Student: My target is the mitochondrial palmitoyl-protein thioesterase ABHD10: MTSTDTPSMLPRPDGQSLAYHHTAGFSPGVIFCSGFMSDMEGTKATALEKAMKALHRSYTRFDYLGHGQSTGNFTDGTISRWTDDALAILDDCTAGPQIIVGSSMGGWIGLRMALLRPERIAGFVGIAAAPDFTARMWEDMPPDGKEAIKSKGFWEQPSEYSDEPYIITKKLLDDGPRNFLLDGPIDVTCPVHLLQGMKDDSVPWQTALKIQEALVSEDVTVSLIKNGDHRLSEPDDITRLILATERIGNMR

The starting design is a 94-residue minibinder: SEEREKFVKKAFKELKEEAKEFNDLFNENFDDFLDELEQDPFALVYLYLFVKNLLNRIEKDEDDDDDDDNEEPKRRLKPLLKRLLREIEEEMRR

Structure prediction before any mutation:
């Protein structure tokens, strides 16, 4: 029952391959969509895997193009492409209704999946969900970053907590508006639970309320964690995530 | 907390003491999985889900009206699992 084995690989038409782990179990299944520059081996993804195994519920975690153990270059990625990656996992590696659990960027992609495959999506759990984050990425970018985007096509944003910079490409920023959701109603009708830390420095906590207001769904719960950060990966945070996912899975 | 950790260890000990019977009843081997769950930082919520799932599986099998040889283990395990579930839910509210 260990998840440390070599991942399965899903071939893509362009010759790239997506790494994933799938555990069979009860329906509805759960698909985890990780965030920007994250991967399927993160704390939330692997904690959910153990929780779903304890429940005997079907579970899938995967890496987008250029992330983790998937092939391809991170700098070729866009919201459109990473959405297509997630849809390929949903379509080819899972069966029946699925709950999407989406973290940050994975929340944006997960909401897009629910719009594009409404018959496949039984529920949505957002963790610091960040639809439209490329707009804030540009608005908050310092002038030298904006100049790098214009002149070189990318900017390396420094990180205080990592030797690796965040690479932000013009390609990603140009693609973002094609995928914006917050300009109008989000025609997602399944049950939704949004988990949001109020001390999140990356995603303003009011974003969760904007998502709730935009969702067409009549069944939307928002949990605001006063001392929660962007990662929501402390023990109580993980407990809230697991219980929210279980609750939605039991609603049928 | 140190008190929560003691509760979790005690609960897993009780489950492991019945592991042979669980394994026989479900025709699975839970030993390595139980060890993995106990060592995990999120052990309390995993314990909750595991006990809840086992109880559900026993109750679904009873509804199928089986004539199987497994009726005596189900009768012994069900009260244990119900008690553990109540205690776990109490601990999670603290």
């Amino acid at each position: 029952m260990t998840s440390t084995d070599t991942p399965s690989m899903l071939p893509r038409p362009d010759g790239q391959s997506l790494a994933y782990h799938h555990t069979a179990g009860f329906s509805p299944g759960v698909i985890f969509c990780s965030g920007f520059m994250s991967d399927m081996e993160g704390t939330k993804a692997t904690a959910l895997e153990k929780a779903m195994k304890a429940l005997h519920r079907s579970y899938t975690r995967f890496d987008y193009l250029g992330h983790g153990q998937s092939t391809g270059n991170f700098t070729d990625g866009t919201i459109s492409r990473w959405t297509d990656d997630a849809l390929a996992i949903l379509d080819d590696c899972t069966a029946g209704p699925q709950i999407i659990v989406g973290s940050s960027m994975g929340g944006w992609i997960g909401l897009r999946m629910a719009l594009l495959r409404p018959e496949r999506i039984a529920g949505f759990v957002g963790i610091a969900a960040a639809p439209d984050f490329t707009a804030r990425m540009w608005e908050d970018m310092p002038p030298d970053g904006k100049e790098a985007i214009k002149s070189k096509g990318f900017w390396e944003q420094p990180s205080e907590y990592s030797d690796e910079p965040y690479i932000i490409t013009k390609k990603l920023l140009d693609d973002g508006p094609r995928n914006f959701l917050l300009d109008g109603p989000i025609d997602v009708t399944c049950p939704v639970h949004l988990l949001q830390g109020m001390k999140d420095d990356s995603v303003p906590w009011q974003t969760a309320l904007k998502i709730q207001e935009a969702l067409v769904s009549e069944d939307v719960t928002v949990s605001l964690i006063k001392n929660g950060d962007h990662r929501l990966s402390e023990p109580d945070d993980i407990t809230r995530l697991i219980l929210a996912t279980e609750r939605i899975g039991n609603m049928r | 907390s140190e008190e929560r950790e003691k509760f979790v260890k005690k609960a897993f000990k009780e489950l492991k003491e019945e592991a042979k019977e669980f394994n026989d009843l479900f025709n699975e081997n839970f030993d390595d999985f139980l060890d993995e769950l106990e060592q995990d930082p999120f052990a309390l919520v995993y314990l909750y889900l595991f006990v809840k799932n086992l109880l559900n599986r026993i109750e679904k099998d009873e509804d199928d009206d089986d004539d199987d040889d497994n009726e005596e283990p189900k009768r012994r395990l069900k009260p244990l699992l119900k008690r553990l579930l109540r205690e776990i839910e109490e601990e999670m509210r603290r």

How does it sit?

Tutor: Binder helix 3 lays Val45, Tyr46, Tyr48 and Leu49 across the target's nonpolar Ala47, Ala51, Leu55, Ile242 and Leu243. Binder Glu36 and Asp40 form salt bridges with target Lys50, and binder Lys52 with target Glu246. All structures and binding effects here are computed, not measured.

Student: Binder loop residue Phe42 touches target Thr43, Ala47, Pro235 and Ile238; Leu49 touches target Ala51, Leu55, Ile242 and Glu246. What do phenylalanine 42 to tyrosine and leucine 49 to methionine do?

Tutor: Predicted binding is essentially unaltered. Both keep most contacts, probably because size and character change little. The starting design remains the running best.

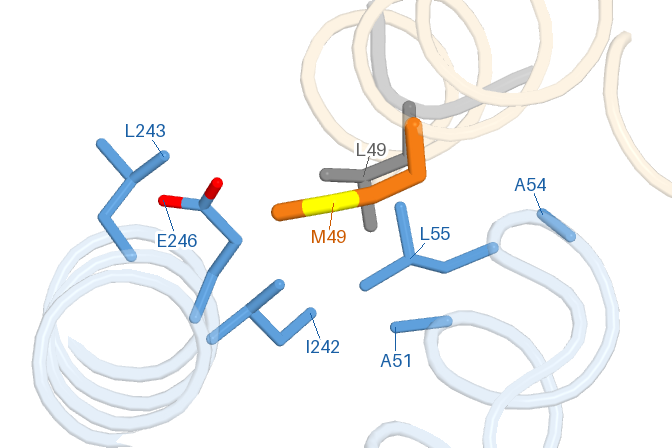
Leucine 49 to methionine near target Leu55 and Ile242, with the old side chain gray, the new orange and target residues blue. These views use one predicted model apiece and draw its polar contacts as dashes; the discussion ignores those that don't recur across predictions.

Student: Binder Tyr46 packs against target Ala47, Lys50 and Ala51, hydrogen-bonding to Ala47's backbone. Do tyrosine 46 to valine and, in helix 2, glutamate 36 to threonine weaken binding?

Tutor: Yes, in the prediction. The pose shifts, and the shorter side chains lose that hydrogen bond and a Lys50 salt bridge; either could matter.

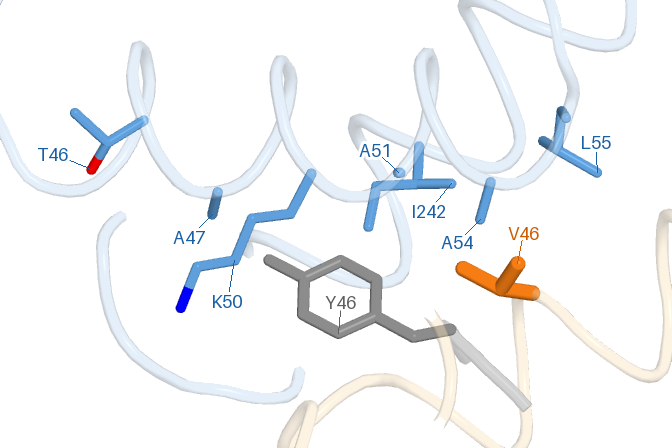
Tyrosine 46 to valine, with target Ala47, Lys50 and Ala51.

Student: Binder loop residue Glu28 grazes target His56. Is glutamate 28 to valine with leucine 49 to asparagine worth synthesizing?

Tutor: No, it probably binds far worse. No reliable pose emerges; a polar amide may suit Leu49's greasy surroundings poorly.

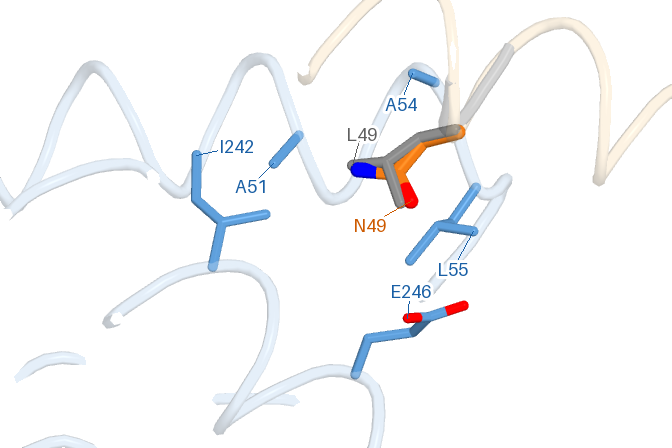
Leucine 49 to asparagine, overlaid on the earlier pose near target Leu55 and Ile242.

Student: Binder Leu37 brushes target Lys50, and Lys52 pairs with target Glu246. What about leucine 37 to glutamate with lysine 52 to arginine?

Tutor: Predicted binding suffers badly. Arg52 keeps the bridge, but Glu37 meets Lys50 while binder Glu36 loses it, suggesting that another acid competes there.

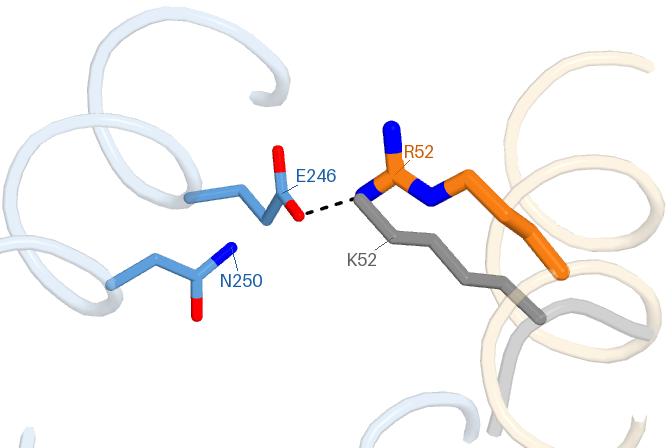
Lysine 52 to arginine, with target Glu246 and Asn250.

Student: Binder Asp40 bridges to target Lys50, Tyr48 contacts target Leu243, and Phe50 skims target Ala54. Do aspartate 40 to asparagine, tyrosine 48 to arginine and phenylalanine 50 to leucine weaken binding?

Tutor: Yes, severely, the model predicts. Asn40 and Arg48 lose steady contact, likely costing both charge pairing and nonpolar packing.

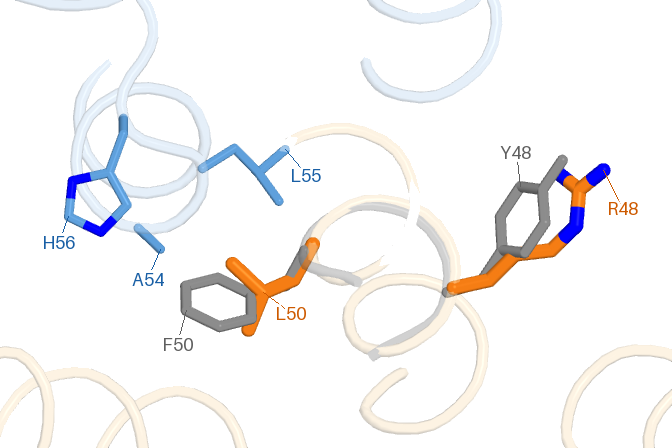
Tyrosine 48 to arginine and phenylalanine 50 to leucine near target Ala54 and Leu55, with the old binder overlaid on the new pose.

Student: In helix 2, binder Phe33 rests on target Lys53 and Ala54. Is phenylalanine 33 to leucine, again with aspartate 40 to asparagine, worth making?

Tutor: No, expect much weaker binding. The pose is uncertain, perhaps because a ring and a salt bridge disappear together.

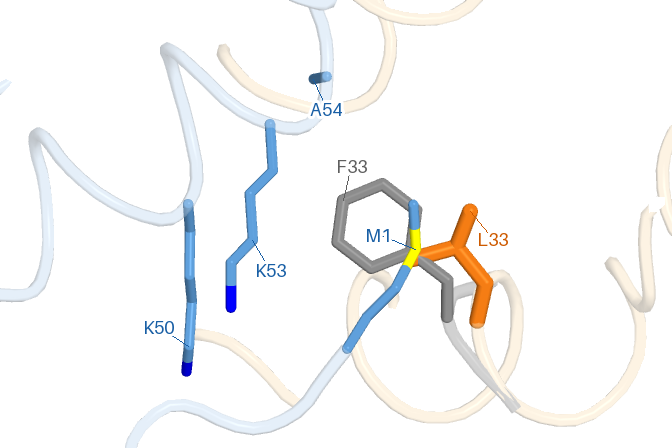
Phenylalanine 33 to leucine, overlaid on the earlier pose near target Lys53 and Ala54.

Student: Binder loop residue Pro41 has no lasting contact; Asn53, in helix 3, touches target Leu55. What do proline 41 to glutamate and asparagine 53 to tyrosine do?

Tutor: Predicted binding improves, making this the running best. Glu41 grazes target Pro235, while Tyr53 spans target Phe26, Leu55 and His56. Broader packing may help, though neither swap is isolated.

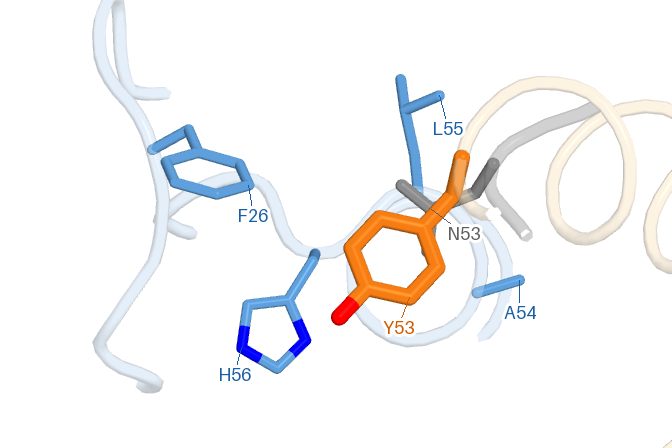
Asparagine 53 to tyrosine, with target Phe26, Leu55 and His56.

Student: Binder Phe42 now touches target Ala47, Pro235 and Ile238, and Leu49 target Ala51, Leu55 and Glu246. Do phenylalanine 42 to asparagine and leucine 49 to valine weaken binding?

Tutor: No, they are predicted to strengthen it, and both carry forward. Asn42 keeps only Ile238 and Val49 only Leu55, but binder Glu28 and Phe30 engage target His56. Less bulk may let the binder settle differently.

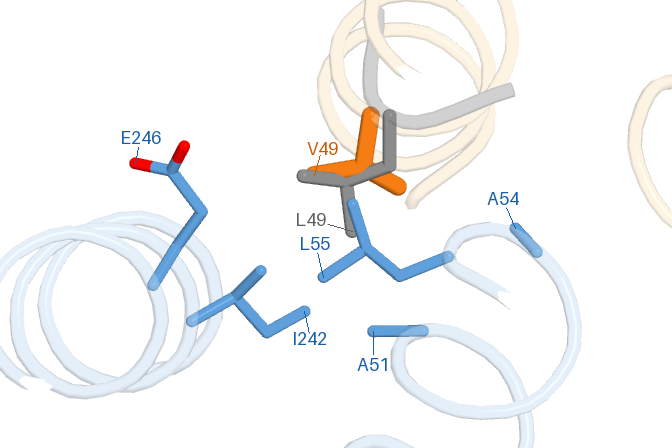
Leucine 49 to valine, with target Ala51, Leu55 and Ile242.

Student: Binder Glu41 grazes target Pro235; Tyr46 retains its hydrogen bond and also reaches target Ile242. Is glutamate 41 to leucine with tyrosine 46 to arginine worth synthesizing?

Tutor: No, it likely binds far worse, with no dependable pose. Arginine would bring positive charge near target Lys50.

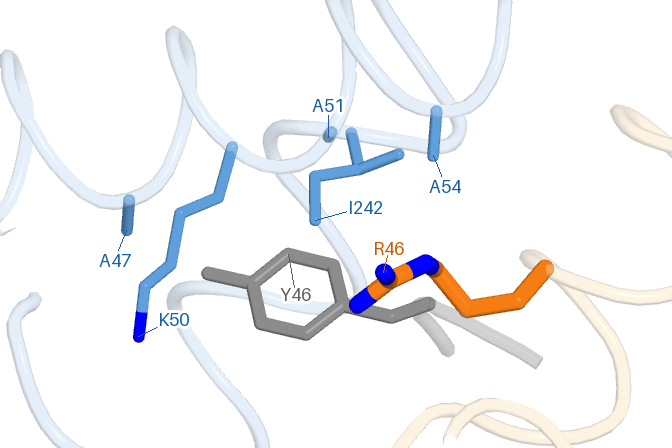
Tyrosine 46 to arginine, with target Ala47, Lys50 and Ile242.

Student: Binder Leu37 now packs against target Lys50. What about leucine 37 to phenylalanine with glutamate 41 to arginine?

Tutor: Predicted binding drops sharply. Arg41 hydrogen-bonds to target Ser233's backbone, but Phe37 moves to target Ala54, possibly displacing binder Phe33, which loses its packing.

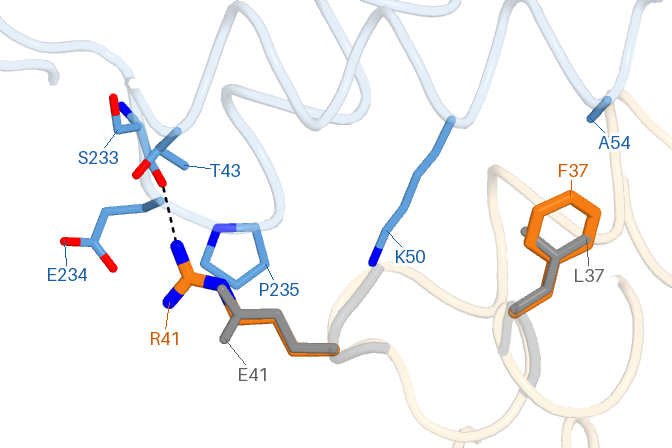
Glutamate 41 to arginine and leucine 37 to phenylalanine, with target Ala54, Ser233 and Pro235.

Student: Binder Phe30, in helix 2, touches target His56; Tyr46 and Lys52 keep their partners. Do phenylalanine 30 to histidine, tyrosine 46 to aspartate and lysine 52 to glutamate weaken binding?

Tutor: Yes, greatly, by prediction. No trustworthy pose appears. Plausibly Asp46 fits the nonpolar patch poorly and Glu52 repels target Glu246.

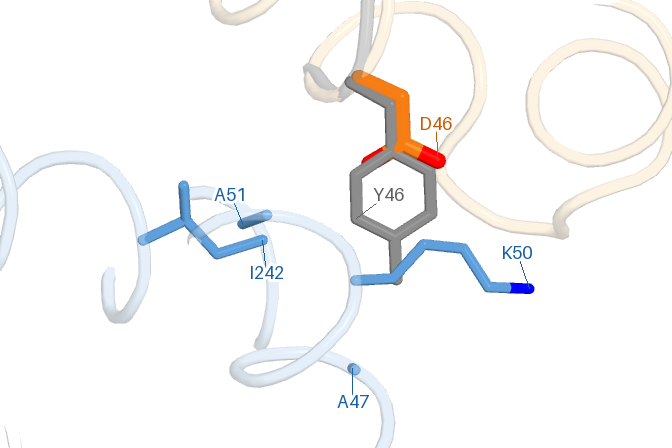
Tyrosine 46 to aspartate, overlaid on the earlier pose near target Ala47 and Ile242.

Student: Binder Tyr53 touches target Leu55 and hydrogen-bonds to His56, Phe30's partner. Is phenylalanine 30 to tryptophan with tyrosine 53 to asparagine worth making?

Tutor: Probably not; predicted binding looks unchanged, so the running best stays. Trp30 adds target Lys53, and Asn53 hydrogen-bonds to target Ala54's backbone, perhaps compensating for the lost ring.

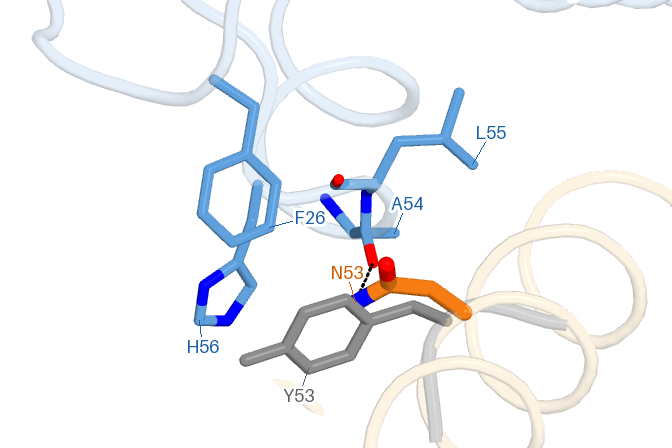
Tyrosine 53 to asparagine, with target Ala54, Leu55 and His56.

Student: Binder Phe33 covers target Lys53 and Ala54, and Asn42 touches target Ile238. What do phenylalanine 33 to isoleucine and asparagine 42 to tyrosine do?

Tutor: Computed binding suffers heavily. Tyr42 gains contacts, but Ile33 loses Ala54 and binder Glu36 loses its salt bridge. Tyr42 appears in an earlier neutral mutant, so suspicion leans toward Ile33.

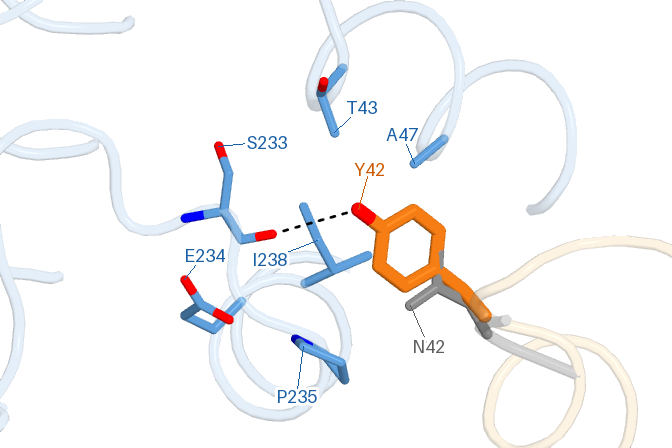
Asparagine 42 to tyrosine, with target Ala47, Ser233 and Pro235.

Student: Binder Phe50 now packs against target Ala54, and Tyr46 still bonds to target Ala47. Do tyrosine 46 to histidine and phenylalanine 50 to leucine weaken binding?

Tutor: Yes, the predicted loss is large. Leu50 keeps Ala54, but His46, probably too short, loses the hydrogen bond and target Ile242.

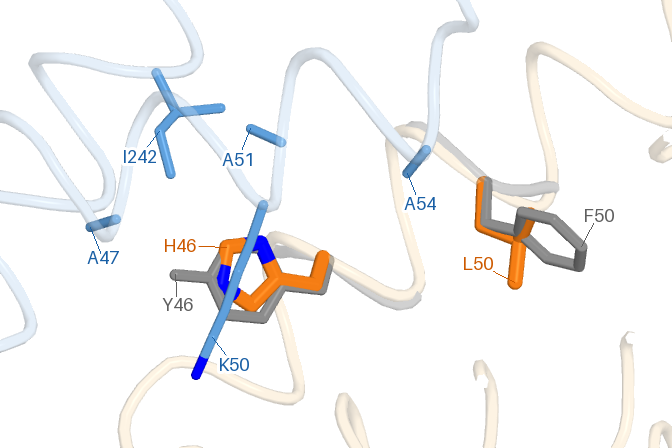
Tyrosine 46 to histidine and phenylalanine 50 to leucine, with target Ala47, Ala54 and Ile242.

Student: Binder Tyr53 contacts target Leu55 and His56; further along helix 3, Asn56 and Lys60 lack steady partners. Is tyrosine 53 to glycine, asparagine 56 to arginine and lysine 60 to glutamate worth synthesizing?

Tutor: Yes, binding is predicted to improve, and this becomes the running best. Arg56 and Glu60 pack against target Phe26, and Arg56 hydrogen-bonds to target Ser27's backbone despite nearby target Arg57's like charge. Gly53 may make room for them.

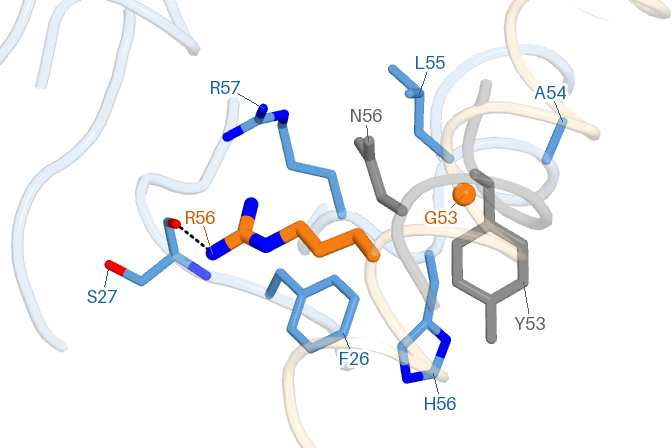
Tyrosine 53 to glycine and asparagine 56 to arginine, with target Phe26, Ser27 and Arg57.

Student: Binder Ala11 in helix 1, loop residue Asn29 and Asp31 in helix 2 have no stable target contact. What about alanine 11 to glycine, asparagine 29 to glutamate and aspartate 31 to valine?

Tutor: Predicted binding falls steeply. None gains contact, and binder Asn42 loses target Pro235. Glycine might loosen helix 1, but that is speculation.

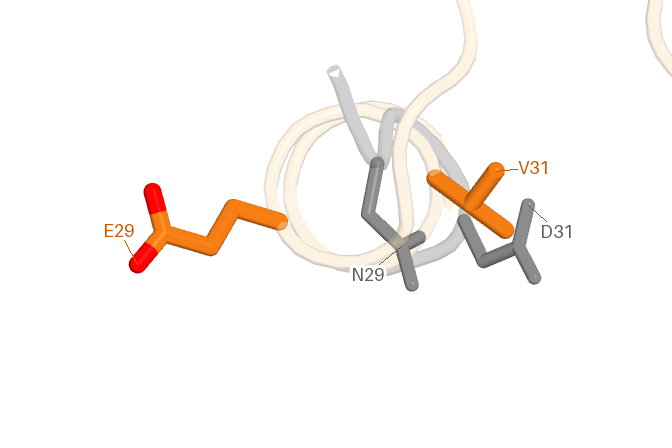
Asparagine 29 to glutamate and aspartate 31 to valine, with no target residue nearby.

Student: Binder Glu5 in helix 1 and Pro73 in helix 4 also lack target partners. Do glutamate 5 to lysine, proline 73 to serine and asparagine 29 to glutamate weaken binding?

Tutor: Yes, in the model. All stay off the interface, so contacts don't explain it.

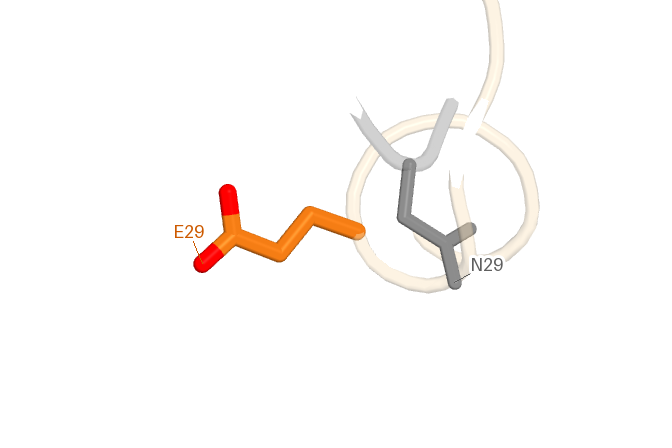
Asparagine 29 to glutamate, with no target residue nearby.

Student: Which design is best overall?

Tutor: The one carrying Glu41, Asn42, Val49, Gly53, Arg56 and Glu60, predicted to bind far better than the start, with a confident interface: SEEREKFVKKAFKELKEEAKEFNDLFNENFDDFLDELEQDENALVYLYVFVKGLLRRIEEDEDDDDDDDNEEPKRRLKPLLKRLLREIEEEMRR

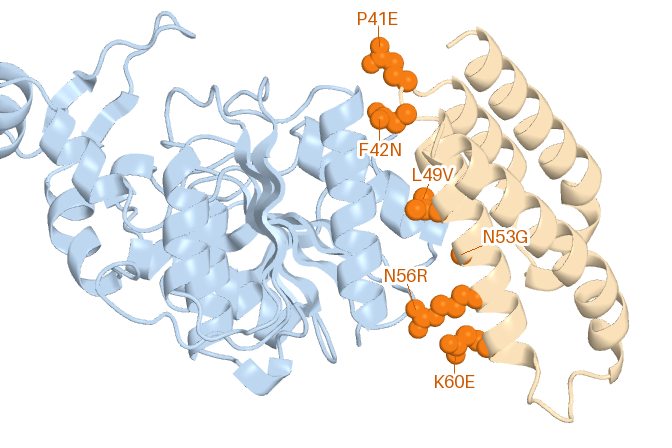
The final complex, target pale blue and binder pale orange, with changed side chains as orange spheres.

Student: What does this target want?

Tutor: The predictions favor binder Tyr46 bonding to target Ala47's backbone, with nonpolar packing from binder Val45, Tyr48, Val49 and Met92 across target Ala51, Leu55, Ile242 and Leu243. They favor binder Phe33 and Phe50 on target Ala54, Glu36 and Asp40 beside target Lys50, and Lys52 opposite target Glu246. At the edges, binder Asn42 hydrogen-bonds to target Pro235 and Thr239, while long side chains at binder 56 and 60 reach target Phe26.

Since swaps come in groups, individual blame is uncertain. Still, the predictions argue against replacing binder Tyr46 or Phe33, neutralizing Asp40, making position 49 polar, adding bulk or charge at 37, or assuming that swaps outside the interface are harmless.